The surface of the BrnT family toxin covered by this antibody Fv combined hydrophobic and acidic side chains on the strands, a hydrophobic patch on a helix, and a C-terminal tail containing two prolines. Every structure and binding effect below was computed, and none has been checked by experiment.

Target: MRVAIIWDPAKNDANVRKHGVSFEEAQALFASGEDYLELFDDAHSDTEDRFIAIGPIARGLVLVVWTEWEDEVVRIISARWATPFERTLYINHPEGKP

Starting Fv: VH: EVQLVQSGAEVKKPGASVKVSCKASGYSITDSWNHWVRQAPGQGLEWIGYIWPKYGITTYRRKFQGRVTMTADTSTSTVYMELSSLRSEDTAVYYCARTYYYYTTIIMDYWGQGTLVTVSS VL: DVQVTQSPSSLSASVGDRVTITCRSSQSSGFFPPFHRFSWYLHKPGKAPQLLIYEASTRASGVPDRFSGSGSGTDFTLTISSLQPEDFATYYCQQQRFTRLTFGQGTKVEIK

Folding the sequences together gives this model.
Amino acid sequence: MRVAIIWDPAKNDANVRKHGVSFEEAQALFASGEDYLELFDDAHSDTEDRFIAIGPIARGLVLVVWTEWEDEVVRIISARWATPFERTLYINHPEGKP
Amino acid sequence: EVQLVQSGAEVKKPGASVKVSCKASGYSITDSWNHWVRQAPGQGLEWIGYIWPKYGITTYRRKFQGRVTMTADTSTSTVYMELSSLRSEDTAVYYCARTYYYYTTIIMDYWGQGTLVTVSS
Amino acid sequence: DVQVTQSPSSLSASVGDRVTITCRSSQSSGFFPPFHRFSWYLHKPGKAPQLLIYEASTRASGVPDRFSGSGSGTDFTLTISSLQPEDFATYYCQQQRFTRLTFGQGTKVEIK
């Protein structure tokens, strides 16, 4: 069973205007099979847990903010291009085999 | 060889805090993540959270949010976990573990020997 | 929160027996084939836990081939094909969902 990905269409429209990235495009991060960095968003997790994914999609390195929703649902909150610092987090996260 | 050596056993009263250390050798703590897991007497393993020492980035299980703080001192190759407002239920052996990614999977491959923390009146 | 339930909670077996332990999670880690965010650990009293299996079926370095893992989605199985005296331990499954980890309650394997 796969995790479903949803979003608010009005927030998606605003995100496209503000950042030039749609949530349709951003969700490809999760489907790509490429490695991505997952982090907890402490700054914005006061009332609900928010998570950050940093990784590649076709047009570049994206940062996607999402929350865990009940019943195996992920809700995308925002998406944008990674900053230079966020790119270093992605490049430098530890990878290996046990 | 990779080793994680933890500080010694501690006895605390309810309401106190405890700070457990985990010293790494055989690798740089800036090259990995470090997780903390505990086991209460007669119970199973319970994940607490992790720290990415290079950047000080942390994630805590919600149950511990507000009571746990994880820190790292890269100059001494040591990671710390501090648990405050201790209760008798916090009596446990606390383990640190080194981890890294395999794809999106977080894997705990080397563990410390454990630190017994006893909380009693 | 994800709940992970192991079965059985304990078992007794003889050296040479085939042992099967199952885990069921309330939610799948669910992102992509072919990878499952599910691991198995061995734990003996007074010692640190030891990684056995990661990604549902891949043995960690140095783990004997009598240990095998299988499963997908929410249902996972650890099999010990021929139990040895050193396999007396408690076994834990561990699921990862996003950045959070959940252990099963453990299965104590006792040698008769």

Numbering is sequential along each chain, not by an antibody scheme. Antibody residues are marked heavy or light, and unmarked residues belong to the target. The heavy chain mainly covered the helix and tail, and the light chain the strands and N-terminus. Each trial was built on the current lead, initially the starting Fv, and compared with it.

Trial 1 combined heavy Y55R/Y100N with light F31W. Heavy Y55 had touched F85 and L89 and hydrogen-bonded to N92, heavy Y100 had lain along the tail, and light F31 had met V3, F30 and V74. The variant was predicted to bind much more weakly. It could not be placed reliably on the target. Losing two interface rings was a plausible cause, though no mutation was isolated.

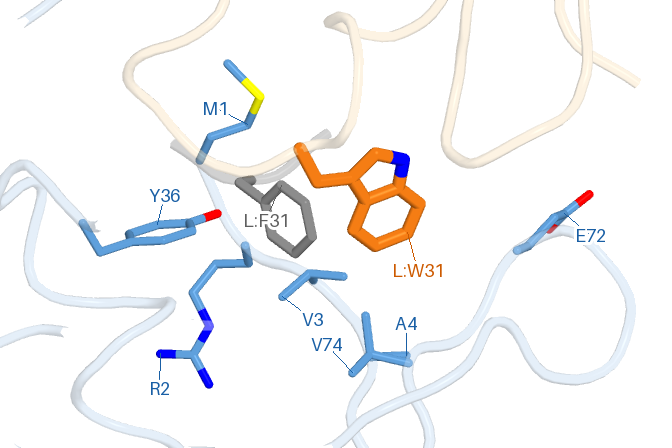
Light F31W, old side chain gray and new orange, with target M1, R2, V3, Y36 and V74 in blue. Dashes in these pictures mark polar contacts in a single prediction; a bond that most other predictions lack is treated as absent in the text.

Trial 2, light F31Y, added a hydroxyl to the CDR-L1 ring that rested against V3, F30 and V74. Predicted binding was about the same, and the current lead stayed. The tyrosine traded F30 for W66, while light F32 picked up V3 and I5, suggesting that this hydrophobic patch could accommodate either ring.

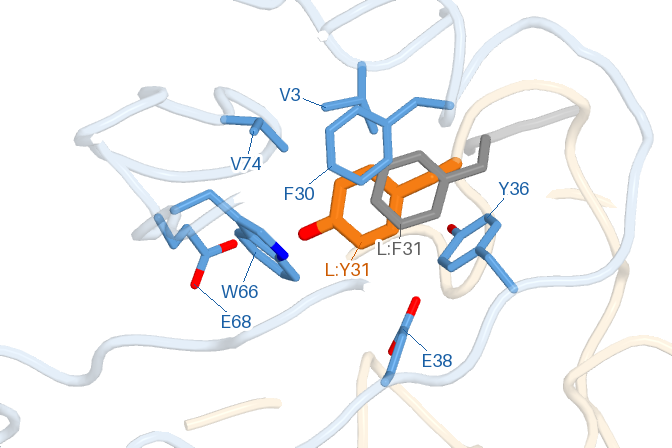
Light F31Y with target V3, F30, W66 and V74.

Trial 3 was heavy K54P/Y55R/I107L. Heavy K54 had grazed N92, heavy Y55 had sat on the helix, and heavy I107 had touched P98. This design was expected to bind far more weakly. No dependable pose emerged. As in trial 1, a charged arginine had replaced the ring covering F85 and L89, making it a suspect, but the proline could also have distorted CDR-H2.

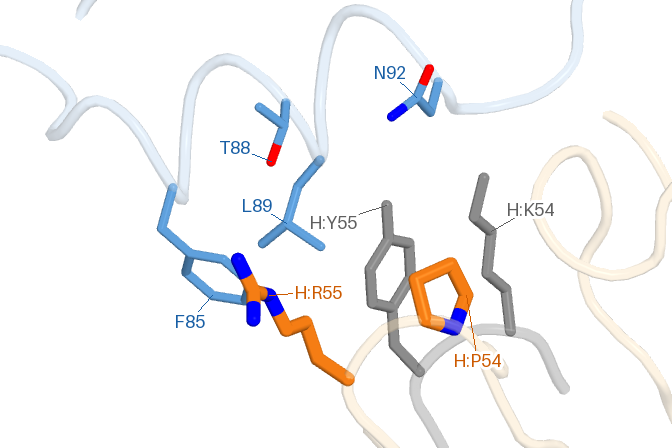
Heavy K54P/Y55R with target F85, T88, L89 and N92.

Trial 4, light F31M, replaced the ring contacting V3, F30 and V74 with a flexible hydrophobic chain. Computed binding was essentially unchanged, and the mutation was not kept. Methionine lay against Y36 instead, so a ring appeared dispensable here, perhaps because another nonpolar contact was within reach.

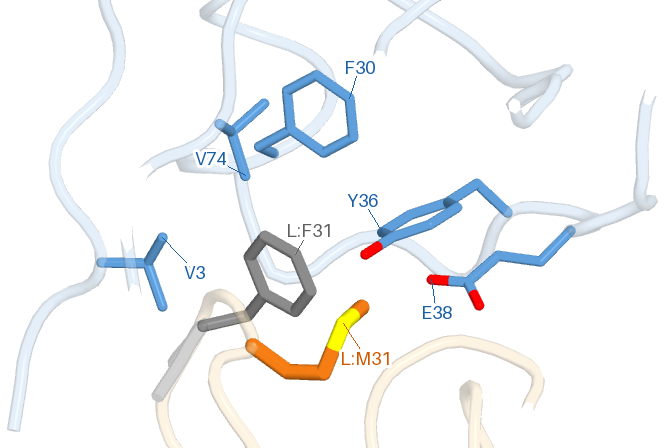
Light F31M with target V3, F30, Y36 and V74.

Trial 5 made heavy T104V in CDR-H3, where threonine had leaned on Y36. The variant was predicted to bind much more tightly and became the current lead. Valine kept that contact, while heavy W52 gained N92, light T99 gained F51, and light R100 formed a salt bridge with E68. Valine has nearly threonine's shape, with a methyl in place of the hydroxyl, so it probably suited the aromatic neighbor without the cost of stripping water from a polar group.

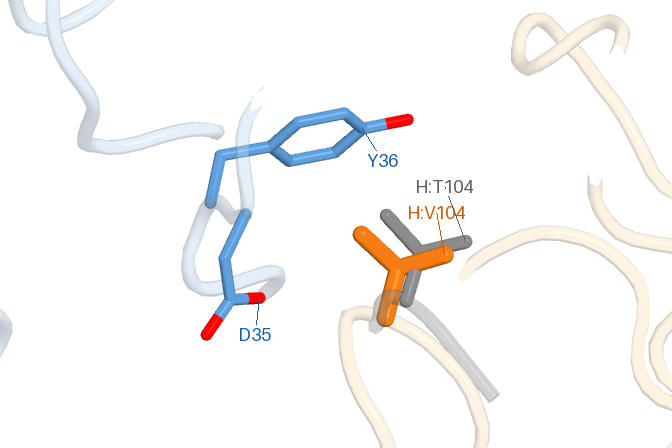
Heavy T104V with target D35 and Y36.

Trial 6 was light F31R, at a phenylalanine now surrounded by V3, I5, F30, W66 and V74. The arginine variant was modeled as binding far more weakly. Its placement was too uncertain to read contacts from. Since tyrosine and methionine had been tolerated, the likely problem was burying a charge among nonpolar side chains.

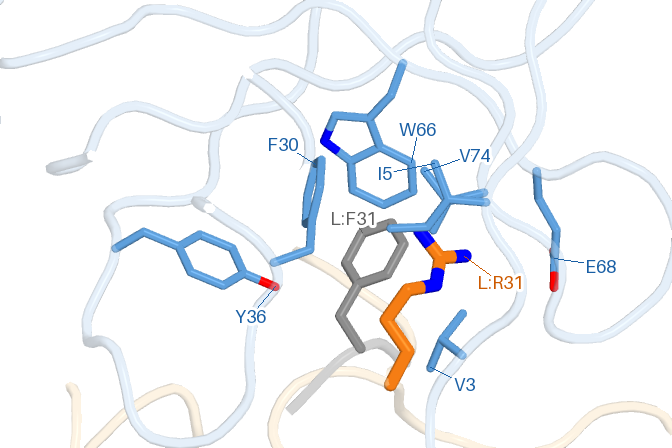
Light F31R with target V3, I5, F30, W66 and V74.

Trial 7 joined heavy S32Y/K54R to light F31L. Heavy S32 and heavy K54 had only brushed P94 and N92, respectively, while light F31 had filled the hydrophobic patch. The combination was predicted to bind more weakly. Heavy R54 settled against N92, but light L31 missed I5 and W66, and the salt bridge from light R97 to E72 disappeared. Reduced coverage of the patch may have contributed, although the mutations could not be separated.

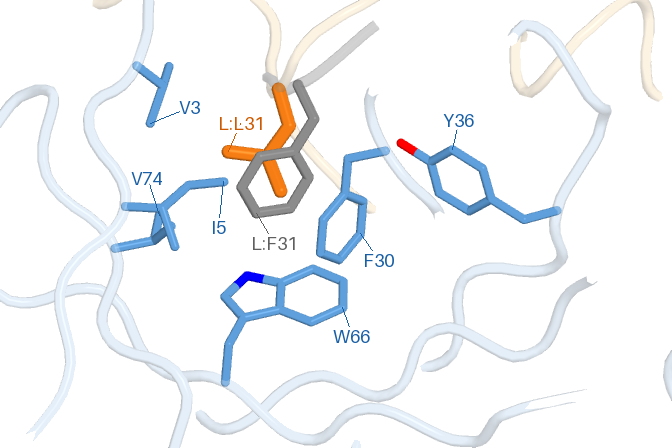
Light F31L with target V3, I5, F30, W66 and V74.

Trial 8 tested heavy S32L alone, at the CDR-H1 serine on the fringe of P94. It was expected to bind more weakly. Leucine made fuller contact with P94, but light S28 lost its hydrogen bond to the M1 backbone, light F31 lost I5, and light R100 lost E68. The local gain may have come at the price of a shifted light chain.

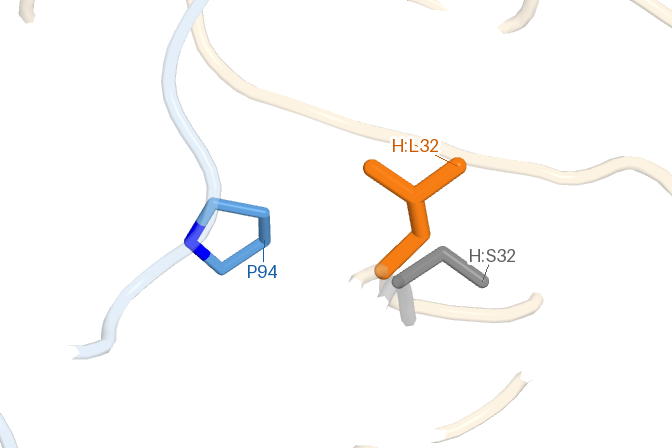
Heavy S32L with target P94.

Trial 9 combined heavy W52Y with light S61I/R97H. Heavy W52 had spanned L37, L89, N92, H93 and P94, light S61 had skimmed P98, and light R97 had formed salt bridges with E68 and E72. The variant was predicted to bind much more weakly. With no trustworthy pose the cause stayed open, but a smaller ring would cover less surface, and a mostly neutral histidine would pair poorly with glutamates.

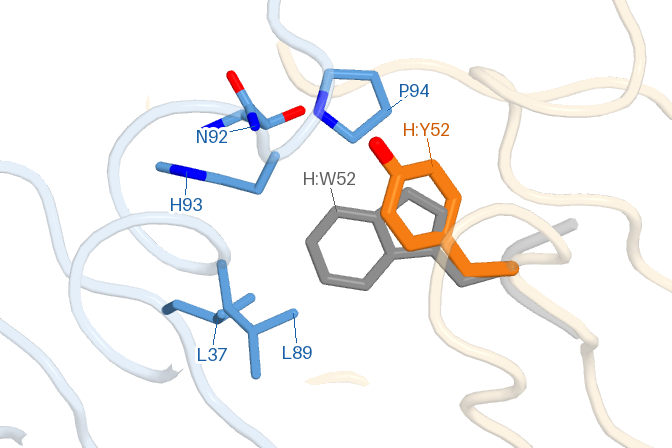
Heavy W52Y, laid onto the earlier design's pose, with target L37, L89, N92, H93 and P94.

Trial 10, light P33Y, changed a CDR-L1 proline that had touched R2. This design was computed to bind more weakly. Tyrosine reached G33 and Y36 and hydrogen-bonded to the E34 backbone, while light S28 let go of M1. The proline may have held the loop in a shape worth more than these new contacts.

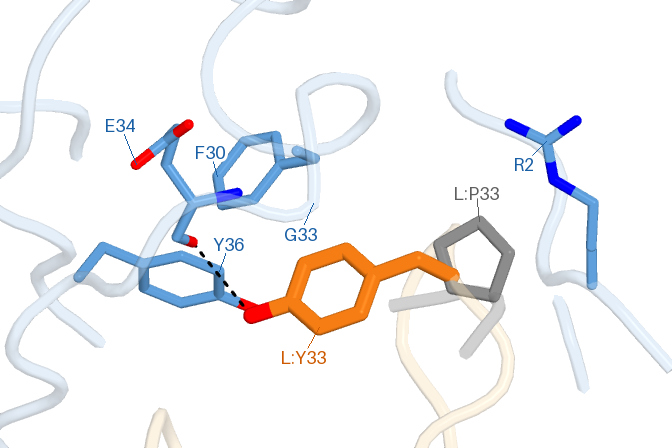
Light P33Y with target R2, G33, E34 and Y36.

Trial 11 was light F31L/F32W/T99W. Light F31 had occupied the hydrophobic patch, light F32 had grazed F30 and Y36, and light T99 had met E38, L39 and F51. The variant was predicted to bind far more weakly. Light W32 covered R2, V3, F30 and A31, and light W99 covered L39, F40 and F51, but light L31 hardly reached the target and light R97 lost E72. Two bulky rings may have displaced their neighbors.

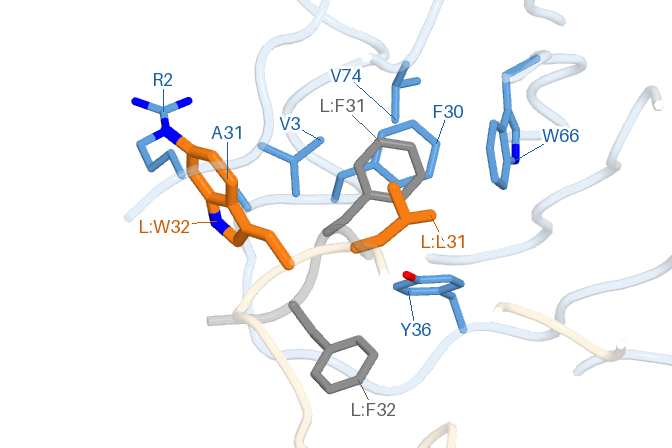
Light F31L/F32W with target R2, V3, F30, A31 and Y36.

Trial 12, light Y54W, enlarged a framework residue lying against P98. The result was expected to bind much more weakly. Tryptophan still touched P98, and light F32 and light R100 gained V3 and F40, respectively, but light S28 lost its hydrogen bonds to M1 and E72 and light F31 lost I5. This suggested a shifted fit, though the contacts did not explain so large a drop.

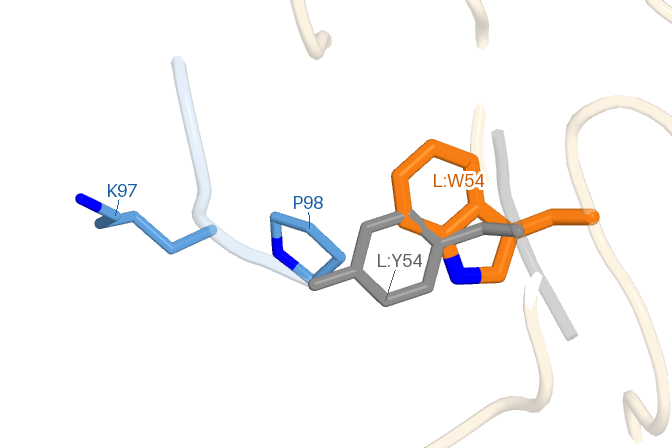
Light Y54W with target K97 and P98.

Trial 13 paired heavy S32Y/Y103F with light T99I. Heavy S32 had brushed P94, heavy Y103 had touched D35, and light T99 had rested on E38, L39 and F51. Predicted to bind more tightly, this became the current lead. Both heavy positions kept their contacts, while light I99 added F40 and a hydrogen bond from its backbone to E38. Heavy Y100 also gained K97 and P98. Isoleucine plausibly suited the hydrophobic strand surface, but the credit belonged to the set.

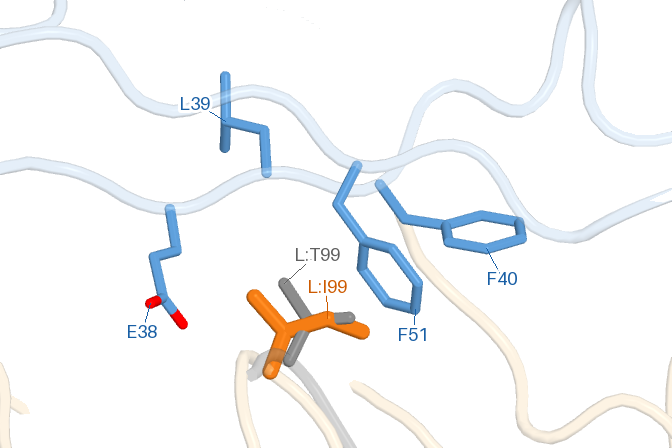
Light T99I with target E38, L39, F40 and F51.

Trial 14 made light R100K in CDR-L3, where arginine had bridged D49 and E68 and touched F51. Modeled binding was about the same, so arginine stayed. Lysine retained D49 and F51 but not E68, suggesting that this second salt bridge added little.

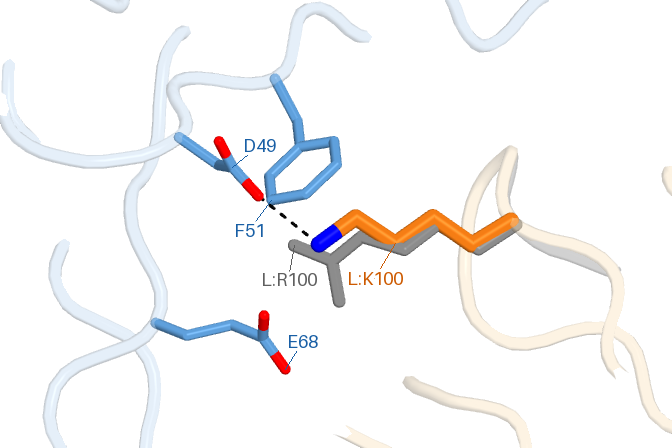
Light R100K with target D49, F51 and E68.

Trial 15, heavy W33L, replaced a CDR-H1 tryptophan that had contacted L37, L39 and P94. The variant was predicted to bind more tightly and took over as the current lead. Leucine kept only P94, and heavy Y100 gained E95. The contacts did not readily explain the improvement, although the smaller side chain may have relieved crowding.

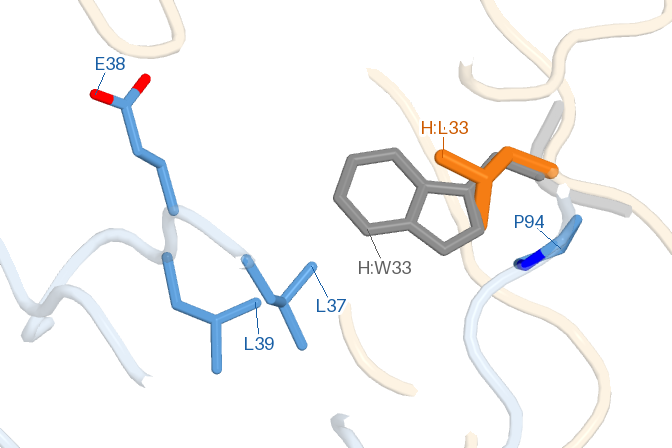
Heavy W33L with target L37, E38, L39 and P94.

Trial 16 combined heavy I57L with light F31S/F98Y. Heavy I57 had touched L89, light F31 had met I5, F30, W66 and V74, and light F98 had met W66, E68 and V74. The design was expected to bind more weakly. Heavy L57 kept L89, light Y98 traded V74 for E38 and F51, and light S31 merely grazed V3. Uncovering the hydrophobic patch was a likely, though unisolated, cause.

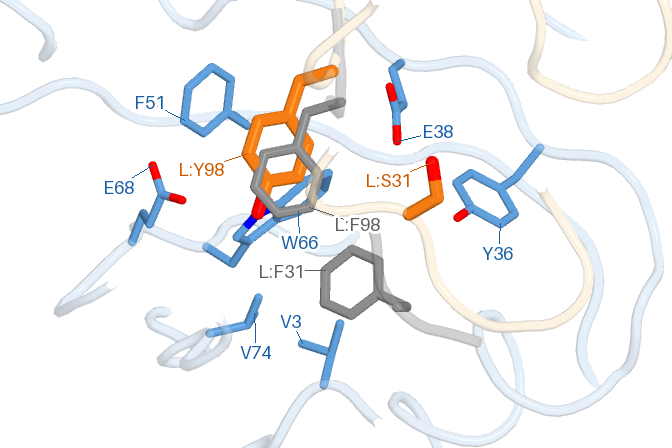
Light F31S/F98Y with target V3, E38, F51, W66, E68 and V74.

Trial 17 was heavy Y102Q, at a CDR-H3 ring lying along K97. It was computed to bind more weakly. Glutamine made only glancing contact with G96, and both heavy Y100 and heavy I107 lost P98, despite some gains elsewhere. The ring had probably helped hold the tail against the loop.

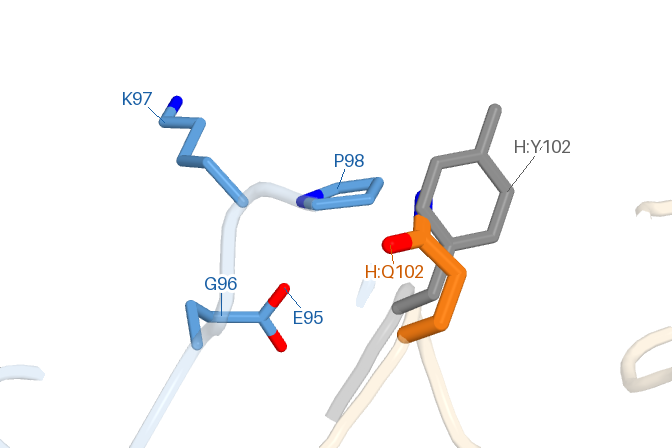
Heavy Y102Q with target E95, G96, K97 and P98.

Trial 18 joined heavy Y32V/Y101W to light S61V. Heavy Y32 and light S61 had skimmed P94 and P98, respectively, while heavy Y101 had touched L37, H93 and P94 and made backbone hydrogen bonds with P94 and G96. The variant was predicted to bind much more weakly. Heavy V32 remained marginal and light V61 met P98, but heavy W101 moved to G96, K97 and P98 without those hydrogen bonds. Losing the backbone pairing may have mattered most, though no mutation was tested alone.

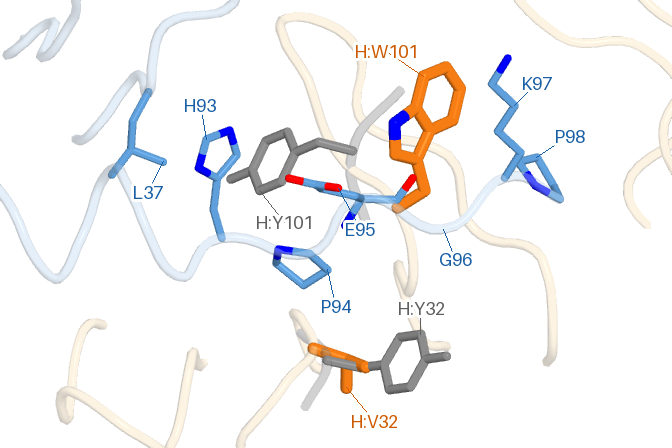
Heavy Y32V/Y101W with target L37, H93, P94, G96, K97 and P98.

The best design was that of trial 15, carrying heavy S32Y/W33L/Y103F/T104V and light T99I. It was predicted to bind much more tightly than the starting Fv, with a confidently modeled interface.

Final Fv: VH: EVQLVQSGAEVKKPGASVKVSCKASGYSITDYLNHWVRQAPGQGLEWIGYIWPKYGITTYRRKFQGRVTMTADTSTSTVYMELSSLRSEDTAVYYCARTYYYFVTIIMDYWGQGTLVTVSS VL: DVQVTQSPSSLSASVGDRVTITCRSSQSSGFFPPFHRFSWYLHKPGKAPQLLIYEASTRASGVPDRFSGSGSGTDFTLTISSLQPEDFATYYCQQQRFIRLTFGQGTKVEIK

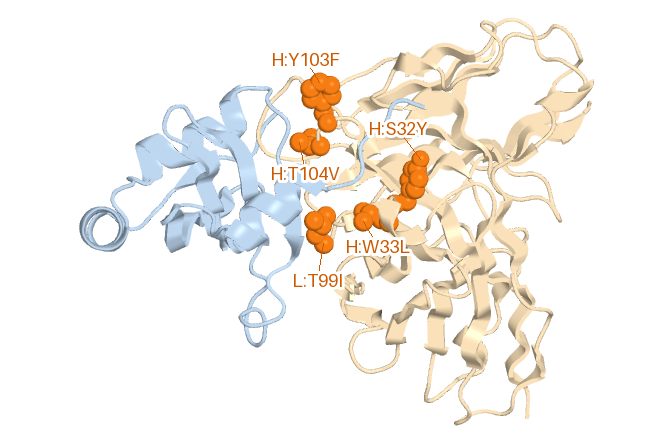
The whole final complex, target pale blue and Fv pale orange, with side chains that differ from the start as orange spheres.

Overall, the predictions favored nonpolar side chains of moderate size at heavy 104 against Y36 and heavy 33 against P94, and, within a combination, at light 99 against L39, F40 and F51. Light 31 accepted phenylalanine, tyrosine or methionine, and light F98 shared its patch at W66 and V74. The favored interface retained heavy W52 and heavy Y55 on the helix, and tyrosines at heavy 100 to 102 along the tail, with backbone pairing at heavy 101. Among these, only heavy 102 was varied alone. Positive charges at light 37, 97 and 100 met E38, D49, E68 and E72, with lysine also acceptable at light 100.

The predictions disfavored arginine at light 31, tryptophan at light 54, tyrosine at light 33, leucine at heavy 32 and glutamine at heavy 102, along with every combination containing heavy Y55R or light F31L. Extra contact at the mutated position was a poor guide by itself, since it often came with losses elsewhere in the interface.